Lecture notes: a two-helix minibinder on a DUF2384 domain-containing protein

The target is a DUF2384 domain-containing protein from Aeromicrobium, and the sequence shown may be one domain of it. The binder is a minibinder of 64 residues. Every structure here is modelled, and every effect on binding is computed, not measured in an experiment.

Target sequence: MTDPTEKWRQAFRDLQARLLESGVLDLETLRSQRRDPNTAATADWARTQGSAVLVLADAAGPVYPTFQFTDTGDLRPELAPHVAVLQDAGLSPWLVWAWLTEPVALLSGDVPEQIMVTNPRRAGRAVRRYADRYRVGG

Starting binder sequence: MKKLSKKQKKKLIKELKEVMKKLKEEYKAIKASGGEEDAKELADEKNMLDFLSDIIKYLITNNQ

The predicted pose of the binder on its target:
């Protein structure tokens, strides 16, 4: 295999598969964790969170990456502002998800989501630096 | 945890830009052809373009 376009398509599909394997919640599962009265209430809540919530379109409706929630279905307060900063800078949901939760194996070895727990000041600087450079460059 | 060298980053950026050019041409062709099934194919291609564009931007900003 020497076609670089097909290599990168496969790399992207492999990344998507790994991210999806780490878990998503459908709307009903999120409703149940949050103890909302119905899925319409959960969907309205998610909409009011705006860019602070990661959401992906799926054939059966929206799905939400699990890593962003507490065990009661609230957005993790140490992550949500950074998700918003990254999405407001124009990163696609797949890239925000990958950057926060995967080692940047192609680019570096750190996992920002883990650093946000263990060293929040360092994590905050990294998110701000990346978002600022991303906005300027693109 | 291994980091890419400056030389490796430059080579990767060049490759990604060439792939991006090809994908942009394919995206334009799909958009021009029209058709119902093309909407899903366009969305998939745009996600791929966004992914590669973001990697290039990351490499450029972290090459300094």
């Amino acid at each position: 295999m020497t076609d670089p376009t097909e290599k990168w398509r496969q790399a992207f599909r492999d990344l998507q598969a790994r991210l999806l394997e780490s878990g998503v919640l459908d709307l009903e599962t999120l409703r149940s964790q949050r103890r909302d009265p119905n899925t319409a209430a959960t969907a309205d809540w998610a909409r009011t969170q705006g860019s602070a919530v990661l959401v992906l379109a799926d054939a059966a409706g929206p799905v939400y990456p699990t890593f962003q929630f507490t065990d009661t279905g609230d957005l993790r307060p140490e992550l949500a502002p950074h998700v918003a900063v990254l999405q407001d800078a124009g990163l696609s949901p797949w890239l925000v998800w990958a950057w926060l939760t995967e080692p940047v194996a192609l680019l570096s070895g750190d996992v920002p989501e883990q650093i946000m727990v263990t060293n929040p000041r360092r994590a905050g600087r990294a998110v701000r630096r990346y978002a600022d450079r991303y906005r300027v460059g693109g | 945890m291994k980091k890419l060298s400056k030389k490796q980053k430059k080579k990767l950026i060049k490759e990604l830009k060439e792939v991006m050019k090809k994908l942009k041409e394919e995206y334009k062709a799909i958009k021009a052809s029209g058709g119902e099934e093309d909407a899903k194919e366009l969305a998939d291609e745009k996600n791929m373009l966004d992914f590669l564009s973001d990697i290039i931007k990351y490499l450029i900003t972290n090459n300094q």

The starting design is two helices joined by a loop, and both helices lie against the target. On helix 1, L12, L16 and V19 rest against the target's W8, and V19 also reaches P4 and T5. E15 forms a salt bridge with the target's K7 and a hydrogen bond to W8, while E26 forms a salt bridge with the target's R9. On helix 2, E45 pairs with the same R9, M48 covers W8, R9 and F12, and F51 sits against F12 and L15. Further along, D54, K57, Y58 and T61 face the target's later segments, around L95 and Y130 to Y134. The site is thus a greasy, aromatic patch with basic residues at its edges.

The first mutant changes two neighbours on helix 2. Grafting M to F at position 48 and L to Y at position 52 onto the parent is predicted to leave its grip on the target about the same, so the parent stays as it is. M48 touches W8, R9 and F12 of the target, and F48 touches the same three. L52 rests on W8; Y52 adds contact with F12 and hydrogen bonds to the backbone of W8 and F12. The likely reading is that one greasy side chain stands in well for another at 48, while the new hydrogen bonds at 52 bring no visible net gain.

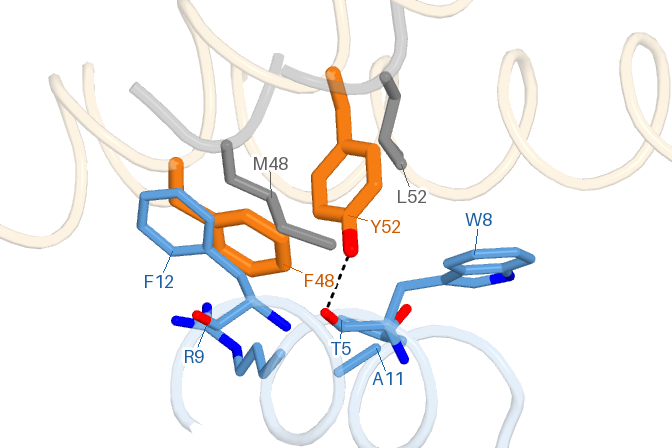
M to F at position 48 and L to Y at position 52, with the old side chains gray, the new ones orange, and the target's T5, W8, R9, A11 and F12 blue. Only one of the repeated predictions is pictured each time, with dashes for its possible hydrogen bonds; the text follows the consensus of the predictions, so the two can differ.

The next mutant carries M to D at position 48 and Y to W at position 58, both on helix 2. What this pair produces, where the target is concerned, is much weaker predicted binding, and the parent is kept. M48 covers W8, R9 and F12, and Y58 lies against L107 and Y130. With both replacements in place, the model finds no placement it can trust, so no new contacts can be read. A plausible reason is that aspartate puts a charge where a greasy side chain had covered two aromatic rings, though the change at 58 may share the blame.

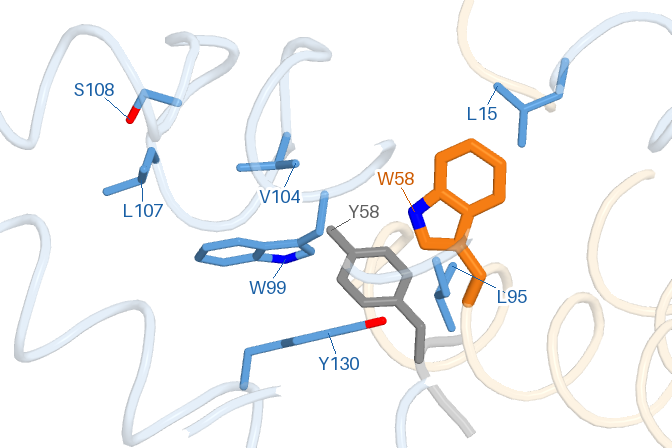
Y to W at position 58, with the target's L15, L95, W99, V104, L107, S108 and Y130.

Now M to F at position 48 returns, this time with D to S at position 54, two turns further along helix 2. If the binder is given this pair, it is predicted to bind the target better, and the mutant becomes the parent. F48 again keeps the contacts of M48. D54 touches L95 and hydrogen-bonds to Y134; S54 touches both residues and hydrogen-bonds to the backbone of G90 and S92. Elsewhere, A43 meets D58, N47 hydrogen-bonds to W94, and Y58 trades Y130 for R133. Serine, small and uncharged, probably suits this spot beside the target's backbone, but the two replacements are not tested apart.

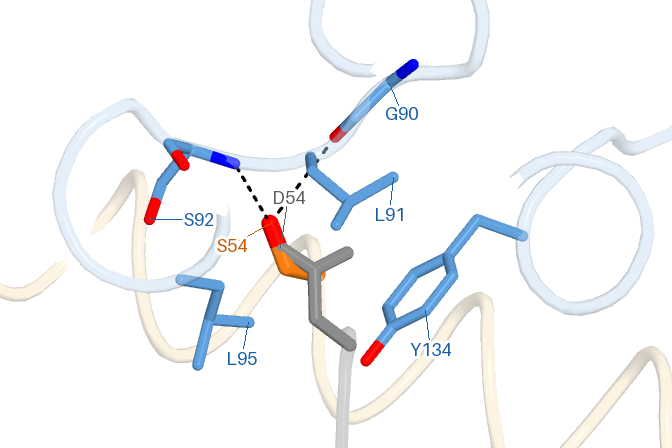
D to S at position 54, with the target's G90, L91, S92, L95 and Y134.

The following mutant pairs A to L at position 39, in the loop, with F to M at position 51, in the middle of helix 2. In this variant, recognition of the target is predicted to be far poorer than in the parent, which stays. A39 has only a slight contact with A59, whereas F51 is buried against F12, L15 and L95. The model gives no dependable pose for the mutant. Losing the aromatic ring at 51 is the likelier cause, given how much more that residue touches, but the pair leaves this open.

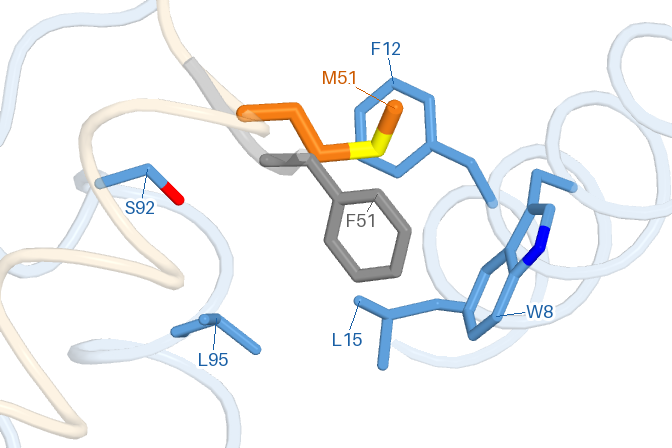
F to M at position 51, laid onto the earlier design's pose, with the target's W8, F12, L15, S92 and L95.

Two helix 2 positions change next. Grafting A to V at position 43 and K to I at position 57 onto the parent is predicted to improve its grip on the target, and the parent now carries both. A43 touches A57 and D58, and V43 keeps only A57. K57 lies along Y134 and V136, while I57 makes just slight contact with L91 and Y130. The binder also settles differently: S54 gains L91 and Y58 gains W99, but Y58 gives up R133 and Y134, and N47 loses its hydrogen bond to W94. These contacts do not explain the gain.

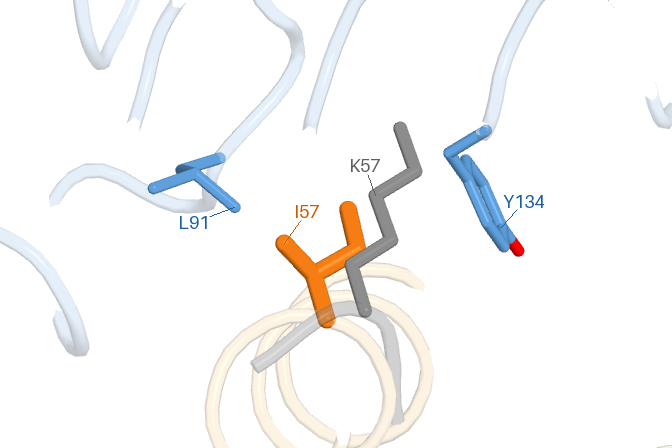
K to I at position 57, with the old binder laid onto the new pose and the target's L91 and Y134 shown.

A heavier mutant follows, with N to F at position 47, F to A at position 48, F to L at position 51 and I to F at position 60, all on helix 2. What these four produce, where the target is concerned, is far weaker predicted binding, and the parent is retained. In the parent, N47 touches F12, F48 covers W8, R9 and F12, F51 fills the space among F12, L15, L95 and L106, and I60 touches Y130. The mutant has no trustworthy pose. Two aromatic rings are lost from the centre of the interface, which may well matter most, but four changes at once cannot be untangled.

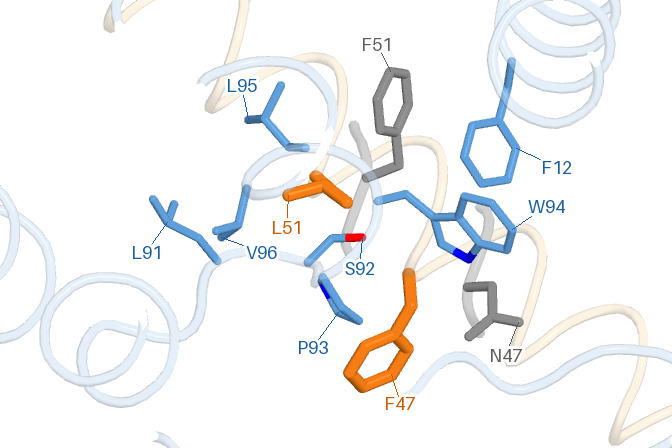
F to L at position 51 and N to F at position 47, laid onto the earlier design's pose, with the target's F12, L91, S92, P93, W94, L95 and V96.

Next come F to D at position 48 and I to H at position 55, two turns apart on helix 2. If the binder is given this pair, it is predicted to bind the target far worse, and the parent does not change. F48 covers W8, R9 and F12, and I55 sits against W8 and L95. Again no reliable pose emerges. Both replacements put polar side chains where greasy ones meet greasy target residues, which is the probable fault. Aspartate at 48 has now done badly with two different partners.

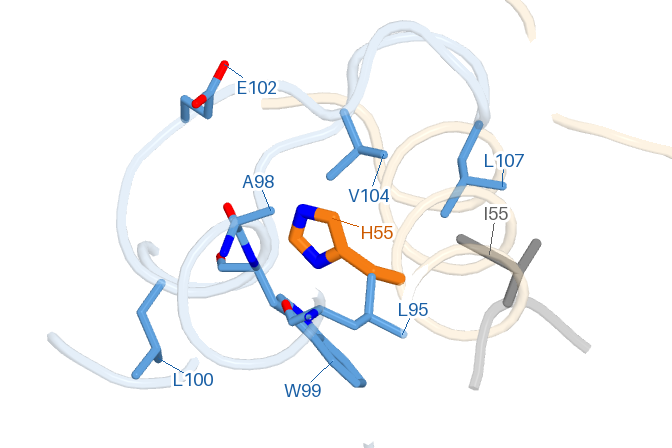
I to H at position 55, laid onto the earlier design's pose, with the target's L95, A98, W99, L100, E102, V104 and L107.

The next mutant has L to I at position 4, near the start of the chain, and Y to F at position 58, on helix 2. In this variant, recognition of the target is predicted to be poorer than in the parent, which holds its place. Position 4 has no lasting contact with the target before or after. Y58 touches W99, and F58 touches Y130 instead. The binder moves: N62 gains a hydrogen bond to R133, while S54 loses L91 and I55 loses W8. Tyrosine and phenylalanine differ only by a hydroxyl, and the contacts do not show clearly why its loss should cost anything.

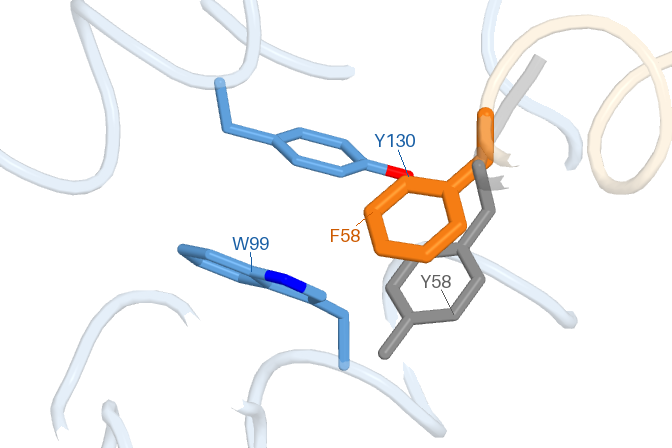
Y to F at position 58, with the old binder laid onto the new pose and the target's W99 and Y130 shown.

Four greasy positions change together in the next mutant: L to F at position 16 on helix 1, and F to Y at 48, F to M at 51 and L to A at 52 on helix 2. Grafting these onto the parent is predicted to loosen its grip on the target greatly, so the parent stands. L16 and L52 both rest on W8, F48 covers W8, R9 and F12, and F51 meets F12, L15, L95 and L106. The model cannot place the mutant with confidence. The set probably disturbs the fit around W8 and F12, but no single replacement can be blamed.

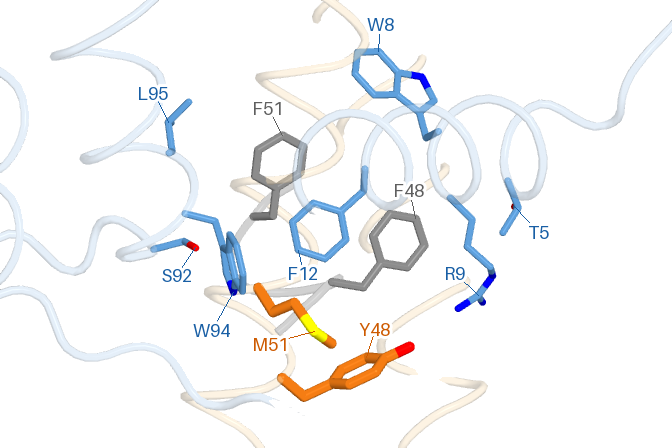
F to M at position 51 and F to Y at position 48, laid onto the earlier design's pose, with the target's T5, W8, R9, F12, S92, W94 and L95.

Then E to N at position 15, on helix 1, is combined with F to M at position 51. What this pair produces, where the target is concerned, is much weaker predicted binding, and the parent remains. E15 touches P4, hydrogen-bonds to W8 and forms a salt bridge with K7; F51 has its usual greasy surroundings. No dependable pose is found. Asparagine is neutral and cannot replace the salt bridge, a likely part of the loss, but methionine at 51 is also present.

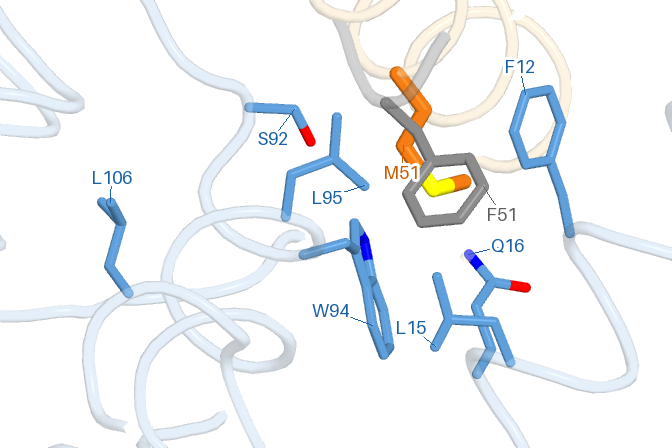
F to M at position 51, with the target's F12, L15, Q16, S92, W94, L95 and L106.

Position 15 changes again, E to R, alongside L to F at position 4. If the binder is given this pair, it is predicted to bind the target far worse, and the parent is unchanged. Position 4 has no lasting contact either way. R15 loses everything E15 had with P4, K7 and W8, and the binder shifts: L16 leaves W8, and V19 leaves P4 and T5. In exchange, K10 and I13 touch V136, and Y58 touches R133. Arginine and the target's K7 are both positive, so repulsion probably contributes.

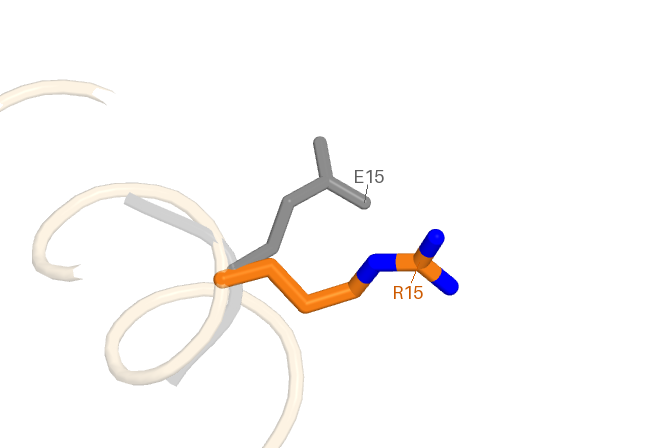
E to R at position 15, with the old binder laid onto the new pose and no target residue close enough to be drawn.

The next mutant has L to V at position 23 on helix 1, G to V at position 35 in the loop, and L to V at 42 and T to N at 61 on helix 2. In this variant, recognition of the target is predicted to be improved over the parent, and all four are carried forward. V23 has only slight contact with T5 and R9, where L23 rests on T5. Positions 35 and 42 have no lasting target contact before or after. T61 grazes Y130; N61 lies against R133 and hydrogen-bonds to the backbone of R133 and R135. The binder shifts, so that S54 gains Y134 but loses L91 and L95, Y58 gains R133 and Y134, and L52 loses W8. The polar amide at 61 offers a reasonable explanation, not a proven one, since four replacements arrive together.

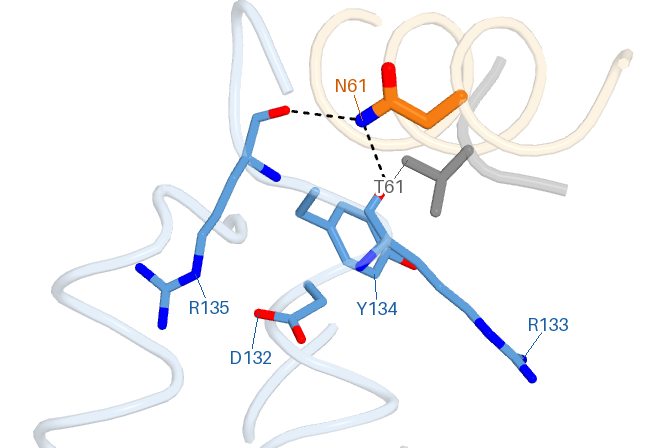
T to N at position 61, with the old binder laid onto the new pose and the target's D132, R133, Y134 and R135 shown.

Now E to D at position 15 and L to N at position 16, both on helix 1, join K to R at 40 and N to I at 62, on helix 2. Grafting these four onto the parent is predicted to loosen its grip on the target greatly, and the parent stays. E15 holds P4, K7 and W8, L16 rests on W8, K40 only grazes A59, and N62 touches R133. No trustworthy pose results. Asparagine at 16 sets a polar group against an aromatic ring, and aspartate is shorter than glutamate; either could hurt, and the set does not separate them.

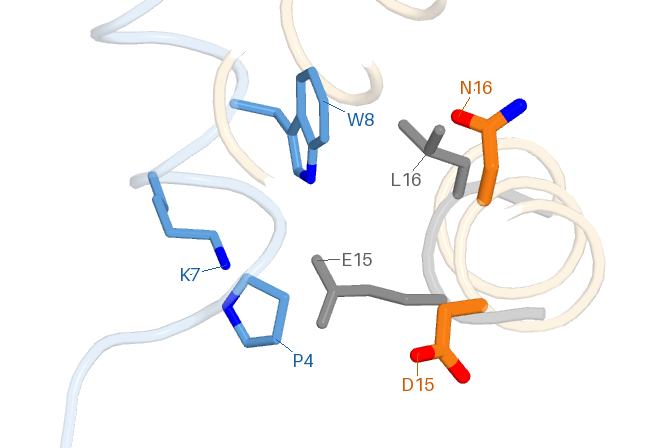
E to D at position 15 and L to N at position 16, laid onto the earlier design's pose, with the target's P4, K7 and W8.

The next pair is E to K at position 26, on helix 1, and F to L at position 51. What it produces, where the target is concerned, is far weaker predicted binding, so the parent is kept. E26 forms a salt bridge with R9; K26 brings a second positive charge near it. L51 keeps F12 and L95 but loses L15. Contacts also vanish between S54 and Y134, I55 and L95, and Y58 and R133. Charge repulsion at R9 is a probable contributor, alongside the smaller side chain at 51.

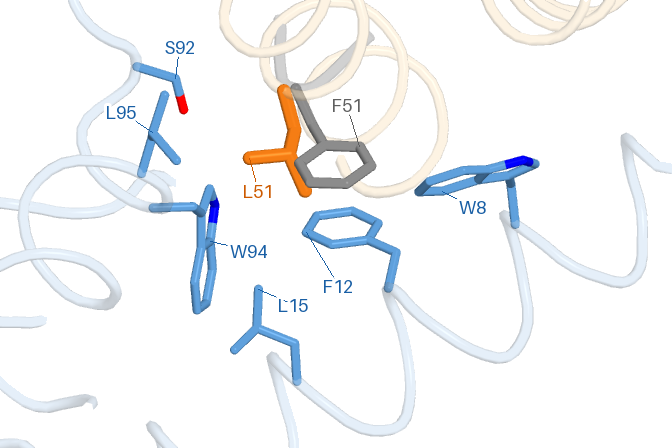
F to L at position 51, with the target's W8, F12, L15, S92, W94 and L95.

Two alanines come next, F to A at position 48 and N to A at position 62, both on helix 2. If the binder is given this pair, it is predicted to bind the target far worse, and the parent holds. F48 covers W8, R9 and F12; A48 reaches only F12. N62 rests on R133, and A62 just grazes it. V19 gains contact with W8, evidently too little to compensate. Alanine is probably too small to cover the surface that phenylalanine covers, though the loss at 62 comes with it.

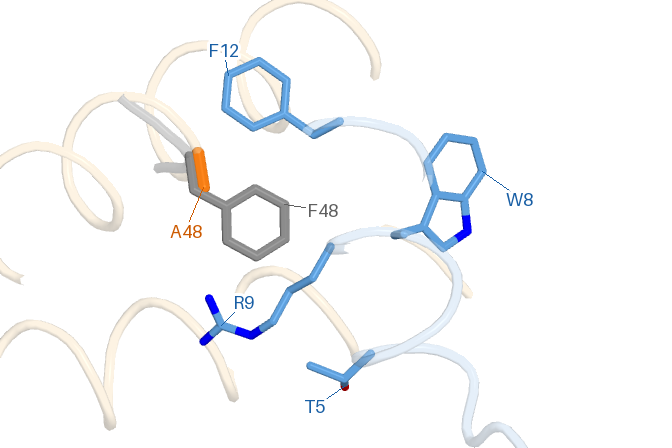
F to A at position 48, with the target's T5, W8, R9 and F12.

Finally, D to H at position 38, in the loop, is paired with E to D at position 45, near the start of helix 2. In this variant, recognition of the target is predicted to be about equal to that of the parent, which stays as it is. D38 grazes A59, and H38 has no lasting contact. E45 and D45 both form a salt bridge with R9. Aspartate keeps the negative charge, which probably explains why little changes.

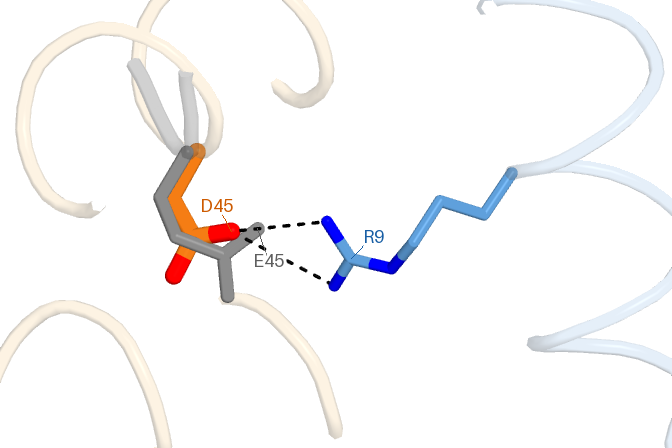
E to D at position 45, with the target's R9.

The best design overall is therefore the parent that took on V23, V35, V42 and N61, which already carried V43, F48, S54 and I57. It is predicted to bind far better than the starting design, and its modelled interface is a confident one.

Final binder sequence: MKKLSKKQKKKLIKELKEVMKKVKEEYKAIKASGVEEDAKEVVDEKNFLDFLSSIIIYLINNNQ

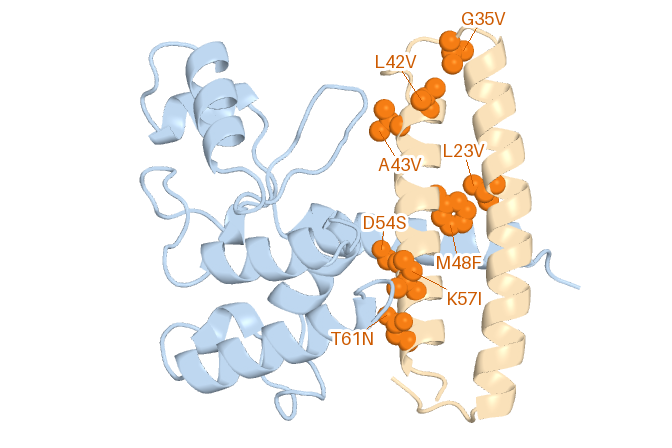
The whole final complex, with the target pale blue, the binder pale orange, and the side chains that differ from the start as orange spheres.

What, then, does this target want from a binder? The predictions favor a greasy core on helix 2. Position 51 wants phenylalanine, against F12, L15 and L95: methionine and leucine do badly there every time, though always in company. Position 48 wants phenylalanine over W8, R9 and F12; aspartate, alanine and tyrosine all appear only in much weaker mutants, again never alone. On helix 1, L16 supports this core against W8.

Around the core, charge matters. Position 15 favors glutamate, facing K7 and W8, since asparagine, arginine and aspartate all accompany large predicted losses. R9 favors acids at 26 and 45, and at 45 either acid seems to serve. Toward the end of helix 2, small or polar side chains suit the target's backbone and R133: serine at 54, asparagine at 61 and asparagine at 62, though none is tested alone. Tyrosine at 58 is also better left in place.

What to avoid, on these predictions, is a polar or undersized side chain in the greasy core, or a positive charge facing K7 or R9. Positions with little target contact, such as 4 and 38, offer less to gain at the interface.